The target is a tRNA-binding domain-containing protein from Mamiellales.

Target sequence: MRAAAALASRASRFARSNARAPGARARGRARSTVARETRANGKAAELAPLEQRVDLRVGRVLSAKRHEDAEKLYIEEIDLGEPEGPRTILSGLVPYMSAEDIEGKSVIVFANLKARKLAGIPSHGMILAASDASHENVELLVAPEGAVVGERVRFGESDEPQAEPQTPNQIQKKKTWEELQPLLVTNQDCVATYEGAPMMTSAGPVKCATMKGATIG

Starting nanobody, numbered sequentially rather than by an antibody scheme: QVQLQESGGGLVQPGGSLRLSCAASGSTDGIAIMGWYRQDPGKGRELVALITRGGRANYAGSVKGRFTISRDNAKNTVYLEMSSLKPEDTAVYYCNADKWDSTWELEEFWGQGTQVTVSS

Modelled complex:
Amino acid sequence: MRAAAALASRASRFARSNARAPGARARGRARSTVARETRANGKAAELAPLEQRVDLRVGRVLSAKRHEDAEKLYIEEIDLGEPEGPRTILSGLVPYMSAEDIEGKSVIVFANLKARKLAGIPSHGMILAASDASHENVELLVAPEGAVVGERVRFGESDEPQAEPQTPNQIQKKKTWEELQPLLVTNQDCVATYEGAPMMTSAGPVKCATMKGATIG
Amino acid sequence: QVQLQESGGGLVQPGGSLRLSCAASGSTDGIAIMGWYRQDPGKGRELVALITRGGRANYAGSVKGRFTISRDNAKNTVYLEMSSLKPEDTAVYYCNADKWDSTWELEEFWGQGTQVTVSS
């Protein structure tokens, strides 16, 4: 594994020459040969690129209501296109925005997060937002108009099938979010990125309203 | 470990004013939200006001226009300026502080409370 990473480091030089990646936005299938073979062998989620281990989906917020007892929490019902109906997801957004700022929005949901009780209510995912380091300001990440409810976002322009995401237990045990989250940042166009690659829906990039260089969580 | 120390409570006549203070100490990096709750005898705790590190304030309807929350981030201190006080404002006032973790969970910290009594 580490030898493959060392080769991937030299193969960054080699990836331009060897991966034939090229076009350059070719988004080269050839440069992905190892990942594709690994995926086919049934351990793809464990061996997948870090950003493909999470399941980030476009969700439509059907309602946002204040929690009766935990005054800083909203209870959101969010449509992810799932046959069992919308998910109940709680967020700590009350101090930062009104319910009207959330209702009806197409947000990004971390969908393979293990469910957790927040103030007595199970929360079945997490809404992603941009924030500065001290949480002075918080803004939703919003999918552009035309994005499909329930679609999985991707980072960058590749049209290759993404790896299967990790299970919620794997996310927890391997601390996948803790590893990924520091690498997510908005760019100078307020686009959510992973190591510079834009977070994309079928309708275009996911953005926050105004925050550049903000962390995402 | 965050410790919250309230001060400024006391007895005041209706229509009077008080200023509460709450200083946070300990591991104060990452405190995003500070605020005040109050508790009447025999009732649950209710939100009075809260303020983000960026200064956005939220108030309970019963105190809006009469109370002002502010904070001094350099001193890790939150203030509640209470004016036009009414007997129904009588309560123990608790300072509250929250830190966010990476999964949007809040870690809450509470002070011991300070008594405010509005009575002639």

All structures and binding outcomes described here are computed predictions, not measurements.

## Step 1: I33V+D98E

The predicted effect of I33V+D98E is that binding gets much weaker, so the starting sequence remains the working design. Binder Ile33, in CDR1, rests against target Pro95 and Tyr96, while Asp98, in CDR3, forms a salt bridge with target Lys72. The variant cannot be placed reliably on the target. The longer glutamate may fit the salt bridge poorly, but the effects of the two mutations cannot be separated here.

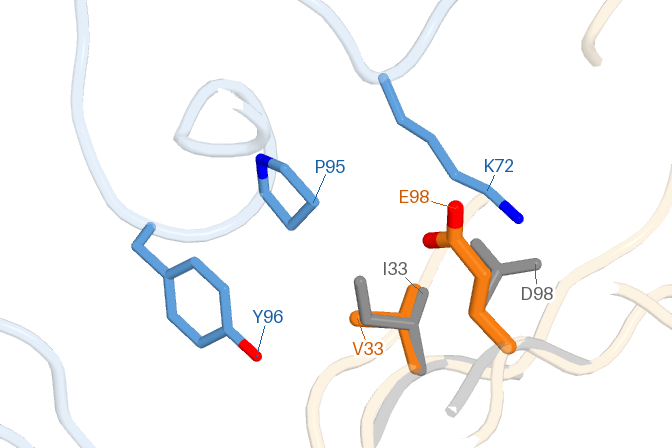
I33V+D98E laid onto the earlier pose near target Lys72, Pro95 and Tyr96, with old side chains gray, new ones orange and target residues blue. These views use one predicted model apiece and draw its polar contacts as dashes; only those that persist from model to model count as bonds in the text.

## Step 2: G54E

In the modelled complex, G54E is a strongly affinity-reducing change and is dropped. Binder Gly54, in CDR2, only grazes target Glu136, and the variant has no dependable binding pose. A plausible reason is that glutamate brings bulk and negative charge next to an acidic target residue.

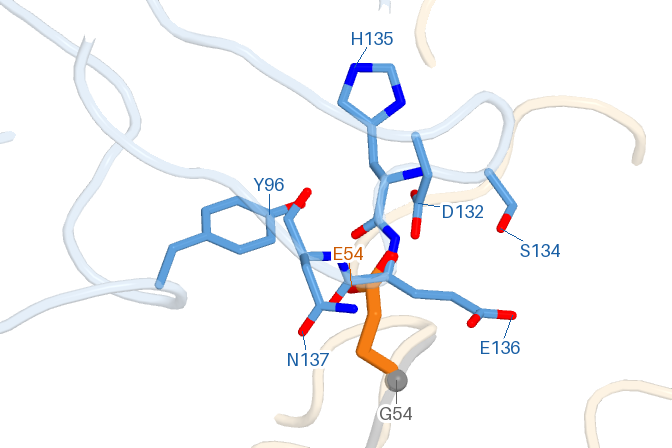
G54E laid onto the earlier pose near target Asp132, His135 and Glu136.

## Step 3: I33H+E108N

Our calculations indicate that I33H+E108N strongly disfavors complex formation, and the pair is discarded. No convincing complex emerges. Histidine would put a polar ring against target Pro95 and Tyr96, and asparagine would remove the charge through which binder Glu108, in CDR3, pairs with target Lys72. Either could contribute to the loss.

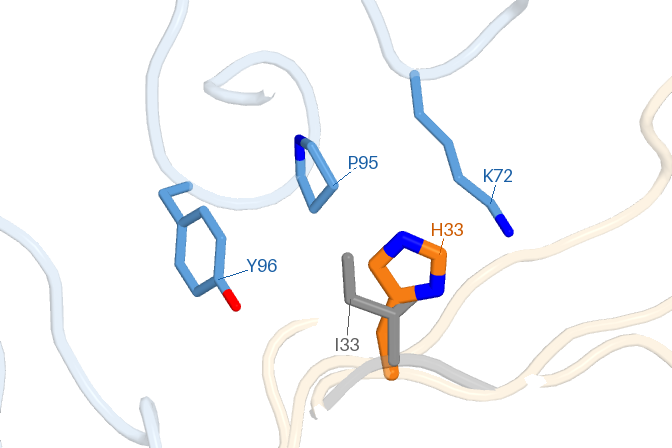
I33H laid onto the earlier pose beside target Lys72, Pro95 and Tyr96.

## Step 4: G54E+N96K

For this binder, G54E+N96K is predicted to hinder binding severely and is not kept. Binder Asn96, in CDR3, hydrogen-bonds to target Lys72, so a lysine there would bring like charges together. The variant's placement is unresolved, but G54E alone has the same effect, leaving the cost of N96K unknown.

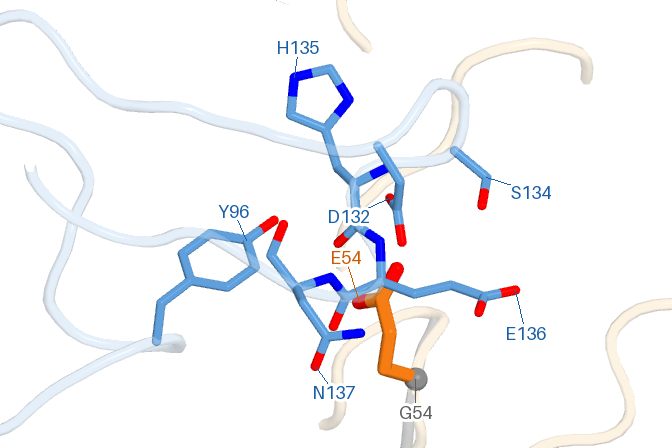
G54E from the double variant, laid onto the earlier pose near target Ser134, His135 and Glu136.

## Step 5: L50R

The expected effect of L50R is much weaker binding, and leucine stays. Binder Leu50, in CDR2, lies against target Lys72, whereas the arginine variant yields no trustworthy pose. Replacing a nonpolar neighbor of that lysine with a long, positive side chain probably causes repulsion or crowding.

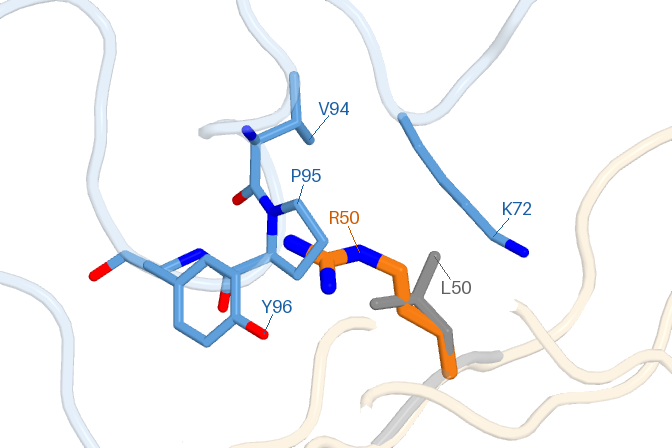
L50R laid onto the earlier pose near target Lys72, Val94, Pro95 and Tyr96.

## Step 6: W100F

In the computed complex, W100F is a strongly affinity-enhancing change, and it enters the working design. Binder Trp100, in CDR3, hydrogen-bonds to target Tyr96 and contacts target His135. Phenylalanine gives up the hydrogen bond but keeps the histidine contact. The pose shifts, and the backbone of binder framework residue Leu47 gains a hydrogen bond to target Glu71. The smaller ring may let the whole nanobody seat more favorably.

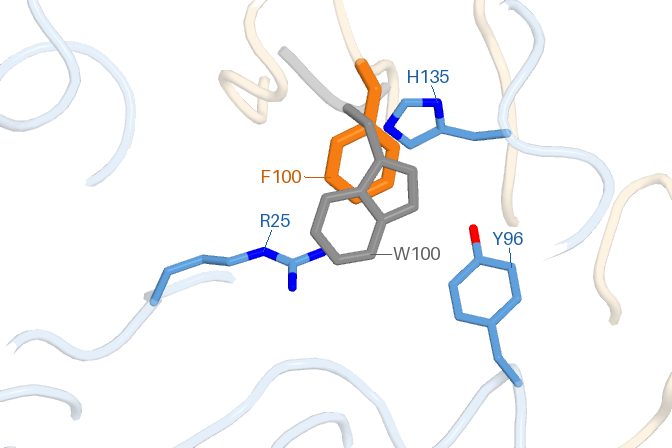
W100F with the old binder laid onto the new pose, near target Arg25, Tyr96 and His135.

## Step 7: D101L+E107Y

The calculations indicate that D101L+E107Y favors complex formation, and both CDR3 mutations are carried forward. Binder Asp101 only brushes target His135, whereas Leu101 hydrogen-bonds through its backbone to target Gln181. Binder position 107 has no persistent target contact before or after.

The pose moves again. Binder Phe100 trades target His135 for Tyr96, and binder Arg53 gains contact with His135 and a hydrogen bond to the target Ser134 backbone. Binder Ala32 and Trp104 lose target His135 and Ser131, respectively. The benefit may come from this rearrangement, but neither mutation can be credited alone.

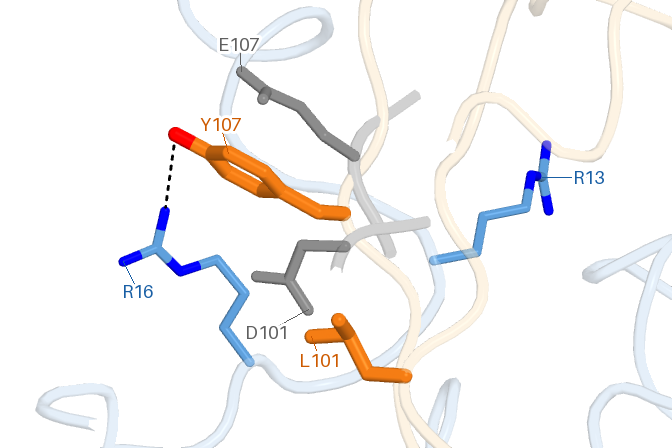
D101L+E107Y with target Arg13 and Arg16.

## Step 8: W104R+E105D

For this binder, W104R+E105D is predicted to be roughly binding-neutral and is not adopted. Binder Trp104, in CDR3, now sits among target Leu113, Arg116, Leu118, Ser123, Gly125 and Met126, hydrogen-bonding to Ser123 and the Gly125 backbone. Arginine keeps part of this packing and bonds to the target Lys114 backbone, but places its charge close to Arg116.

Binder Glu105 scarcely reaches target Ala15 and Arg116, whereas aspartate forms a salt bridge with Arg116 and a hydrogen bond to the target Arg16 backbone. Gains and losses may cancel.

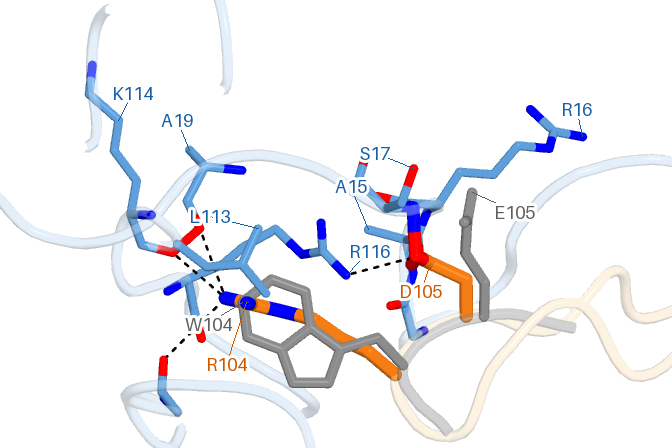
W104R+E105D with target Arg16, Leu113, Lys114, Arg116 and Ser123.

## Step 9: W104I

The predicted effect of W104I is that binding gets neither stronger nor weaker, so tryptophan remains. Isoleucine retains contact with target Arg116, Leu118 and Met126 but loses the tryptophan's hydrogen bonds and wider packing. Binder Tyr107 gains contact with target Asn18. Partial nonpolar coverage of the patch around target Met126 appears sufficient.

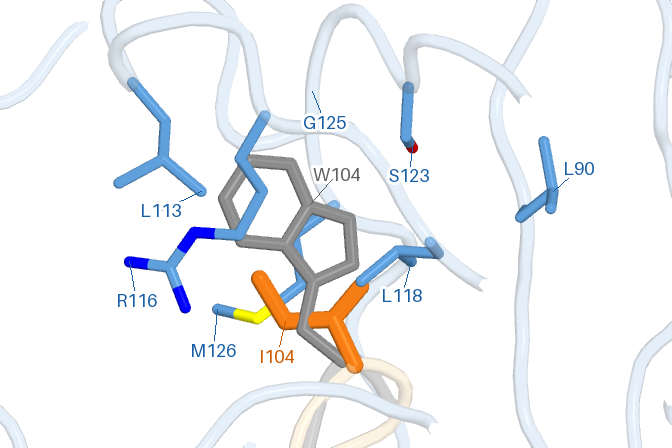
W104I among target Leu113, Arg116, Leu118 and Met126.

## Step 10: E105D

In the modelled complex, E105D alone is an affinity-neutral change and is left out. Shortening this binder side chain turns a marginal contact with target Arg116 into a salt bridge. The pairing may only repay the cost of taking water away from the charged groups.

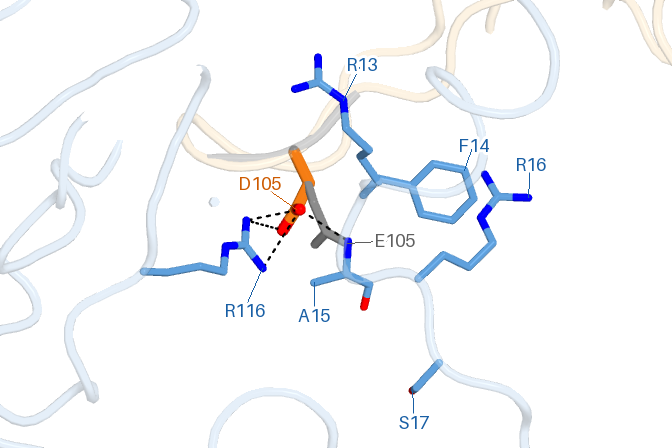
E105D near target Ala15, Arg16 and Arg116.

## Step 11: L106F

Our calculations indicate that L106F is neutral toward complex formation, and the working design is unchanged. Binder Leu106, in CDR3, touches target Phe14, while phenylalanine lies against target Lys72 and Leu73 instead. This looks like an exchange of packing partners of similar value.

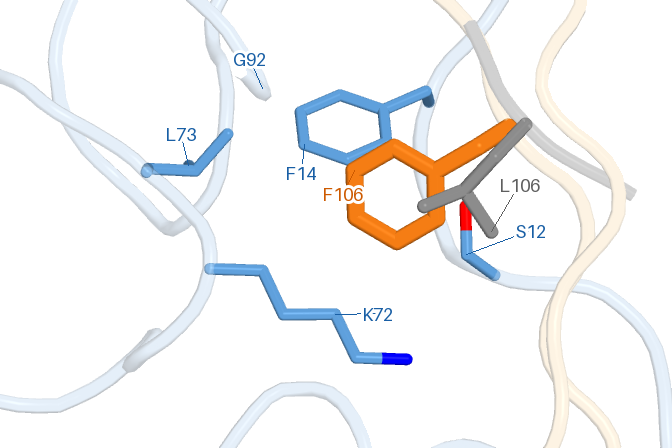
L106F with target Phe14, Lys72 and Leu73.

## Step 12: R53L+S102D

For this binder, R53L+S102D is expected to hinder binding greatly and is rejected. Binder Arg53, in CDR2, bonds to the target Ser134 backbone and lies along target His135 and Glu136. Binder Ser102, in CDR3, fits against target Met126 and Gly217. The variant has no reliable pose. Leucine cannot make arginine's side-chain hydrogen bonds, and aspartate may be repelled by the target's C-terminus at Gly217, so either mutation could be responsible.

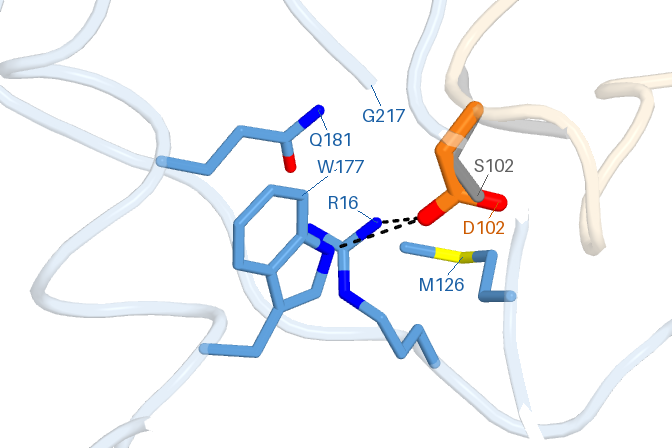
S102D near target Met126, Trp177, Gln181 and Gly217.

## Step 13: L106T

The computed effect of L106T is that binding stays about the same, and leucine is retained. Threonine loses the contact with target Phe14 and finds no lasting replacement. Together with L106F, this suggests that binder position 106 contributes little.

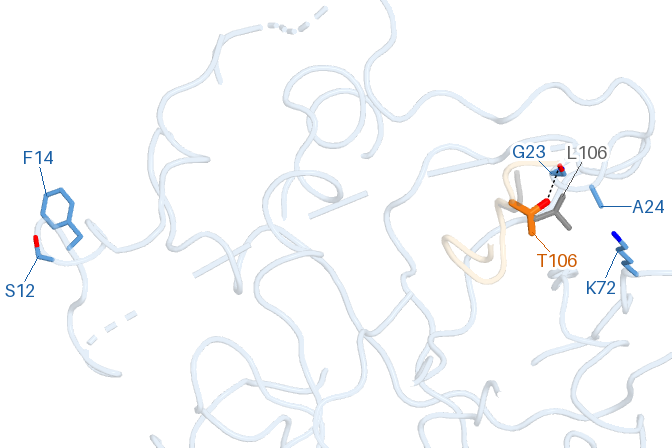
L106T with target Ser12, Phe14 and Lys72.

## Step 14: I33V

In the predicted complex, I33V is an affinity-enhancing change, and it joins the working design. Valine, shorter by a carbon, meets target Pro95 and Tyr96 as isoleucine does, while binder Leu106 loses target Phe14. These contacts do not explain the gain. The result casts suspicion on D98E in step 1, although the surrounding sequence and pose have since changed.

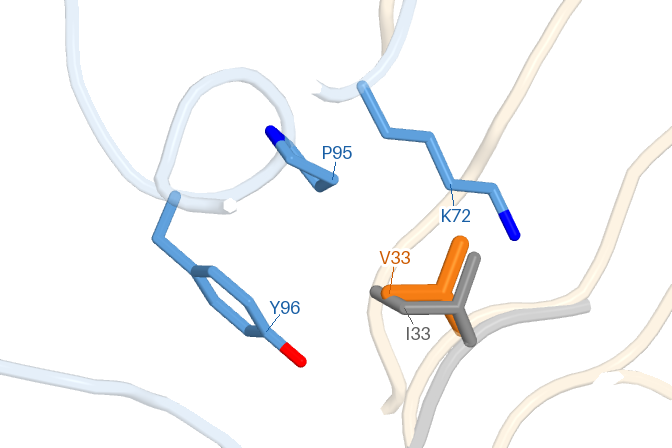
I33V beside target Lys72, Pro95 and Tyr96.

## Step 15: V33F

The calculations indicate that V33F strongly disfavors complex formation, so valine stays. Phenylalanine still touches target Pro95 and Tyr96 and also reaches target Lys72. The pose shifts, with binder Leu50 moving from Lys72 to Pro95 and binder Tyr37 coming against Lys72. Despite its added contact, the ring is probably too bulky to preserve the earlier fit.

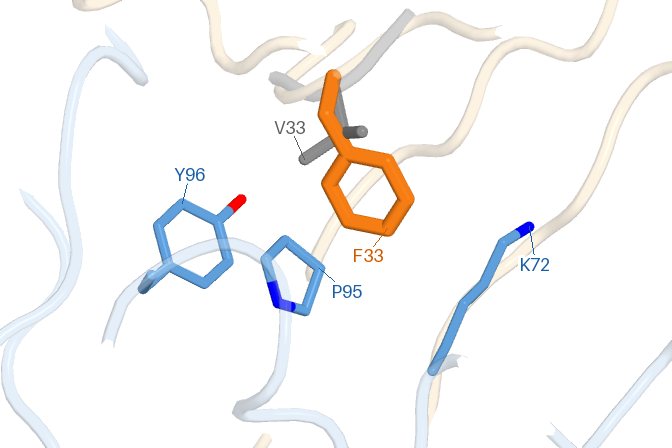
V33F beside target Lys72, Pro95 and Tyr96.

## Step 16: W104I

For the binder now carrying Val33, W104I is predicted to be binding-neutral and is again left out. Isoleucine keeps target Arg116, Leu118 and Met126 without the tryptophan's hydrogen bonds. Elsewhere, binder Asn58 gains a hydrogen bond to the target Pro95 backbone and binder Leu106 recovers target Phe14, which may offset the loss.

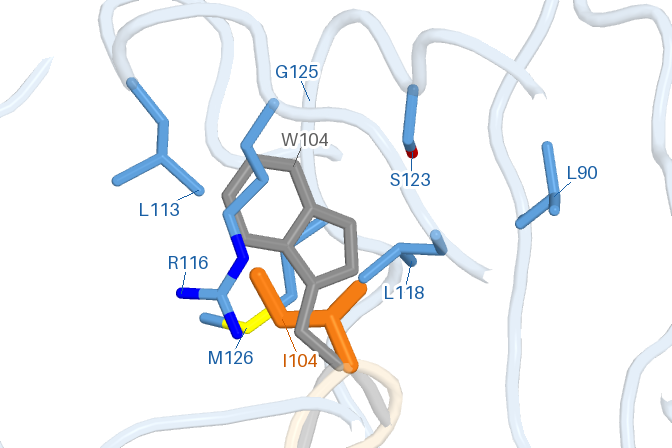
W104I with target Arg116, Leu118, Ser123, Gly125 and Met126.

## Step 17: N96Q+S102Q

The expected effect of N96Q+S102Q is that binding gets weaker, and neither mutation is kept. Binder Gln96 preserves the hydrogen bond to target Lys72. Binder Gln102 keeps the serine's contacts with target Met126 and Gly217 and adds a hydrogen bond to target Trp177. Binder Ala32 and Leu106 also gain target Tyr96 and Lys72, respectively.

However, binder Thr103 loses target Ser91, and binder Trp104 loses its contact with target Leu118 and its bond to target Ser123. The longer side chains may displace this stretch of CDR3, though their separate roles are unknown.

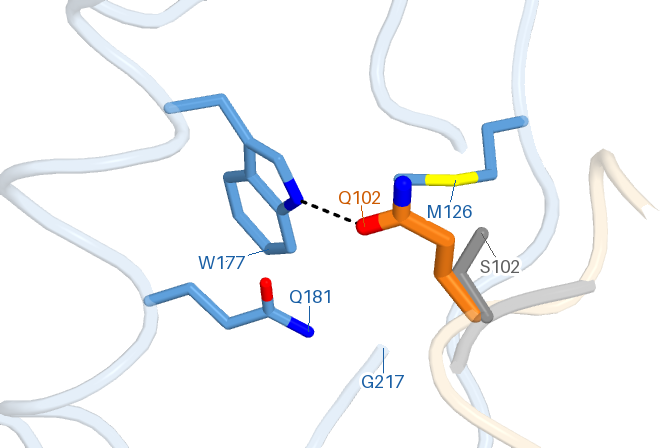
S102Q with target Met126, Trp177, Gln181 and Gly217.

## Step 18: E105D+E108G

In the modelled complex, E105D+E108G is a strongly affinity-reducing change and is discarded. Binder Asp105 again pairs with target Arg116, but Gly108 cannot maintain the salt bridge to target Lys72, and binder Leu47 loses its backbone bond to target Glu71. Because E105D alone is neutral in step 10, E108G is the probable cause. The salt bridge to Lys72 appears to matter far more than the one to Arg116.

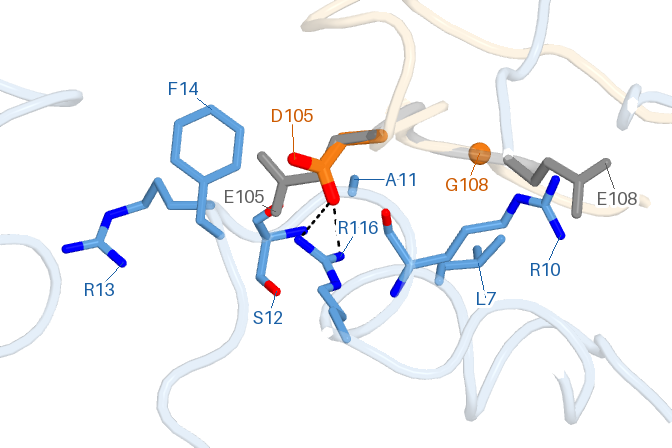
E105D+E108G with target Arg10, Arg13, Phe14 and Arg116.

## The resulting design

The best design overall carries I33V+W100F+D101L+E107Y. It is predicted to bind much better than the starting nanobody, and its interface is modelled with confidence.

Final sequence: QVQLQESGGGLVQPGGSLRLSCAASGSTDGIAVMGWYRQDPGKGRELVALITRGGRANYAGSVKGRFTISRDNAKNTVYLEMSSLKPEDTAVYYCNADKFLSTWELYEFWGQGTQVTVSS

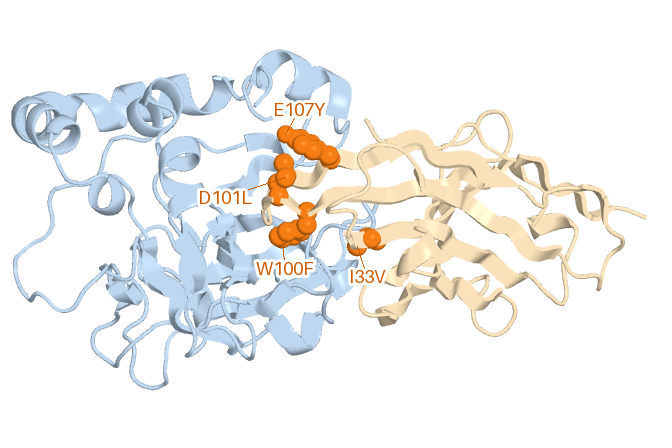
The whole final complex, with the target pale blue, the binder pale orange and side chains that differ from the start as orange spheres.

The predictions favor a binder that surrounds target Lys72 with acidic Asp98 and Glu108, hydrogen-bonding Asn96 and nonpolar Leu50, while binder Leu47 engages target Glu71. Against target Pro95 and Tyr96, they favor a compact nonpolar side chain at binder position 33, supported by Thr52 and Arg56. At binder position 100, which ends up against target Tyr96, Ser131 and Val138, phenylalanine is preferred to tryptophan. Binder Arg53 and Gly54 suit the region around target Glu136, where the glycine bonds backbone to backbone.

Binder residues 101 to 104 extend the interface. Leu101 bonds through its backbone to target Gln181, small Ser102 fits against target Met126, and Thr103 bonds to the backbones of target Gly92 and Ile127. Binder position 104 accepts tryptophan or isoleucine, and positions 105 and 106 tolerate the substitutions tried without gain.

The predictions argue against adding positive charge or removing an acid near target Lys72, a bulky ring at binder position 33, and glutamate at position 54. Less certainly, since the evidence comes from paired mutations, they also disfavor replacing binder Arg53 with leucine or making Ser102 larger or acidic.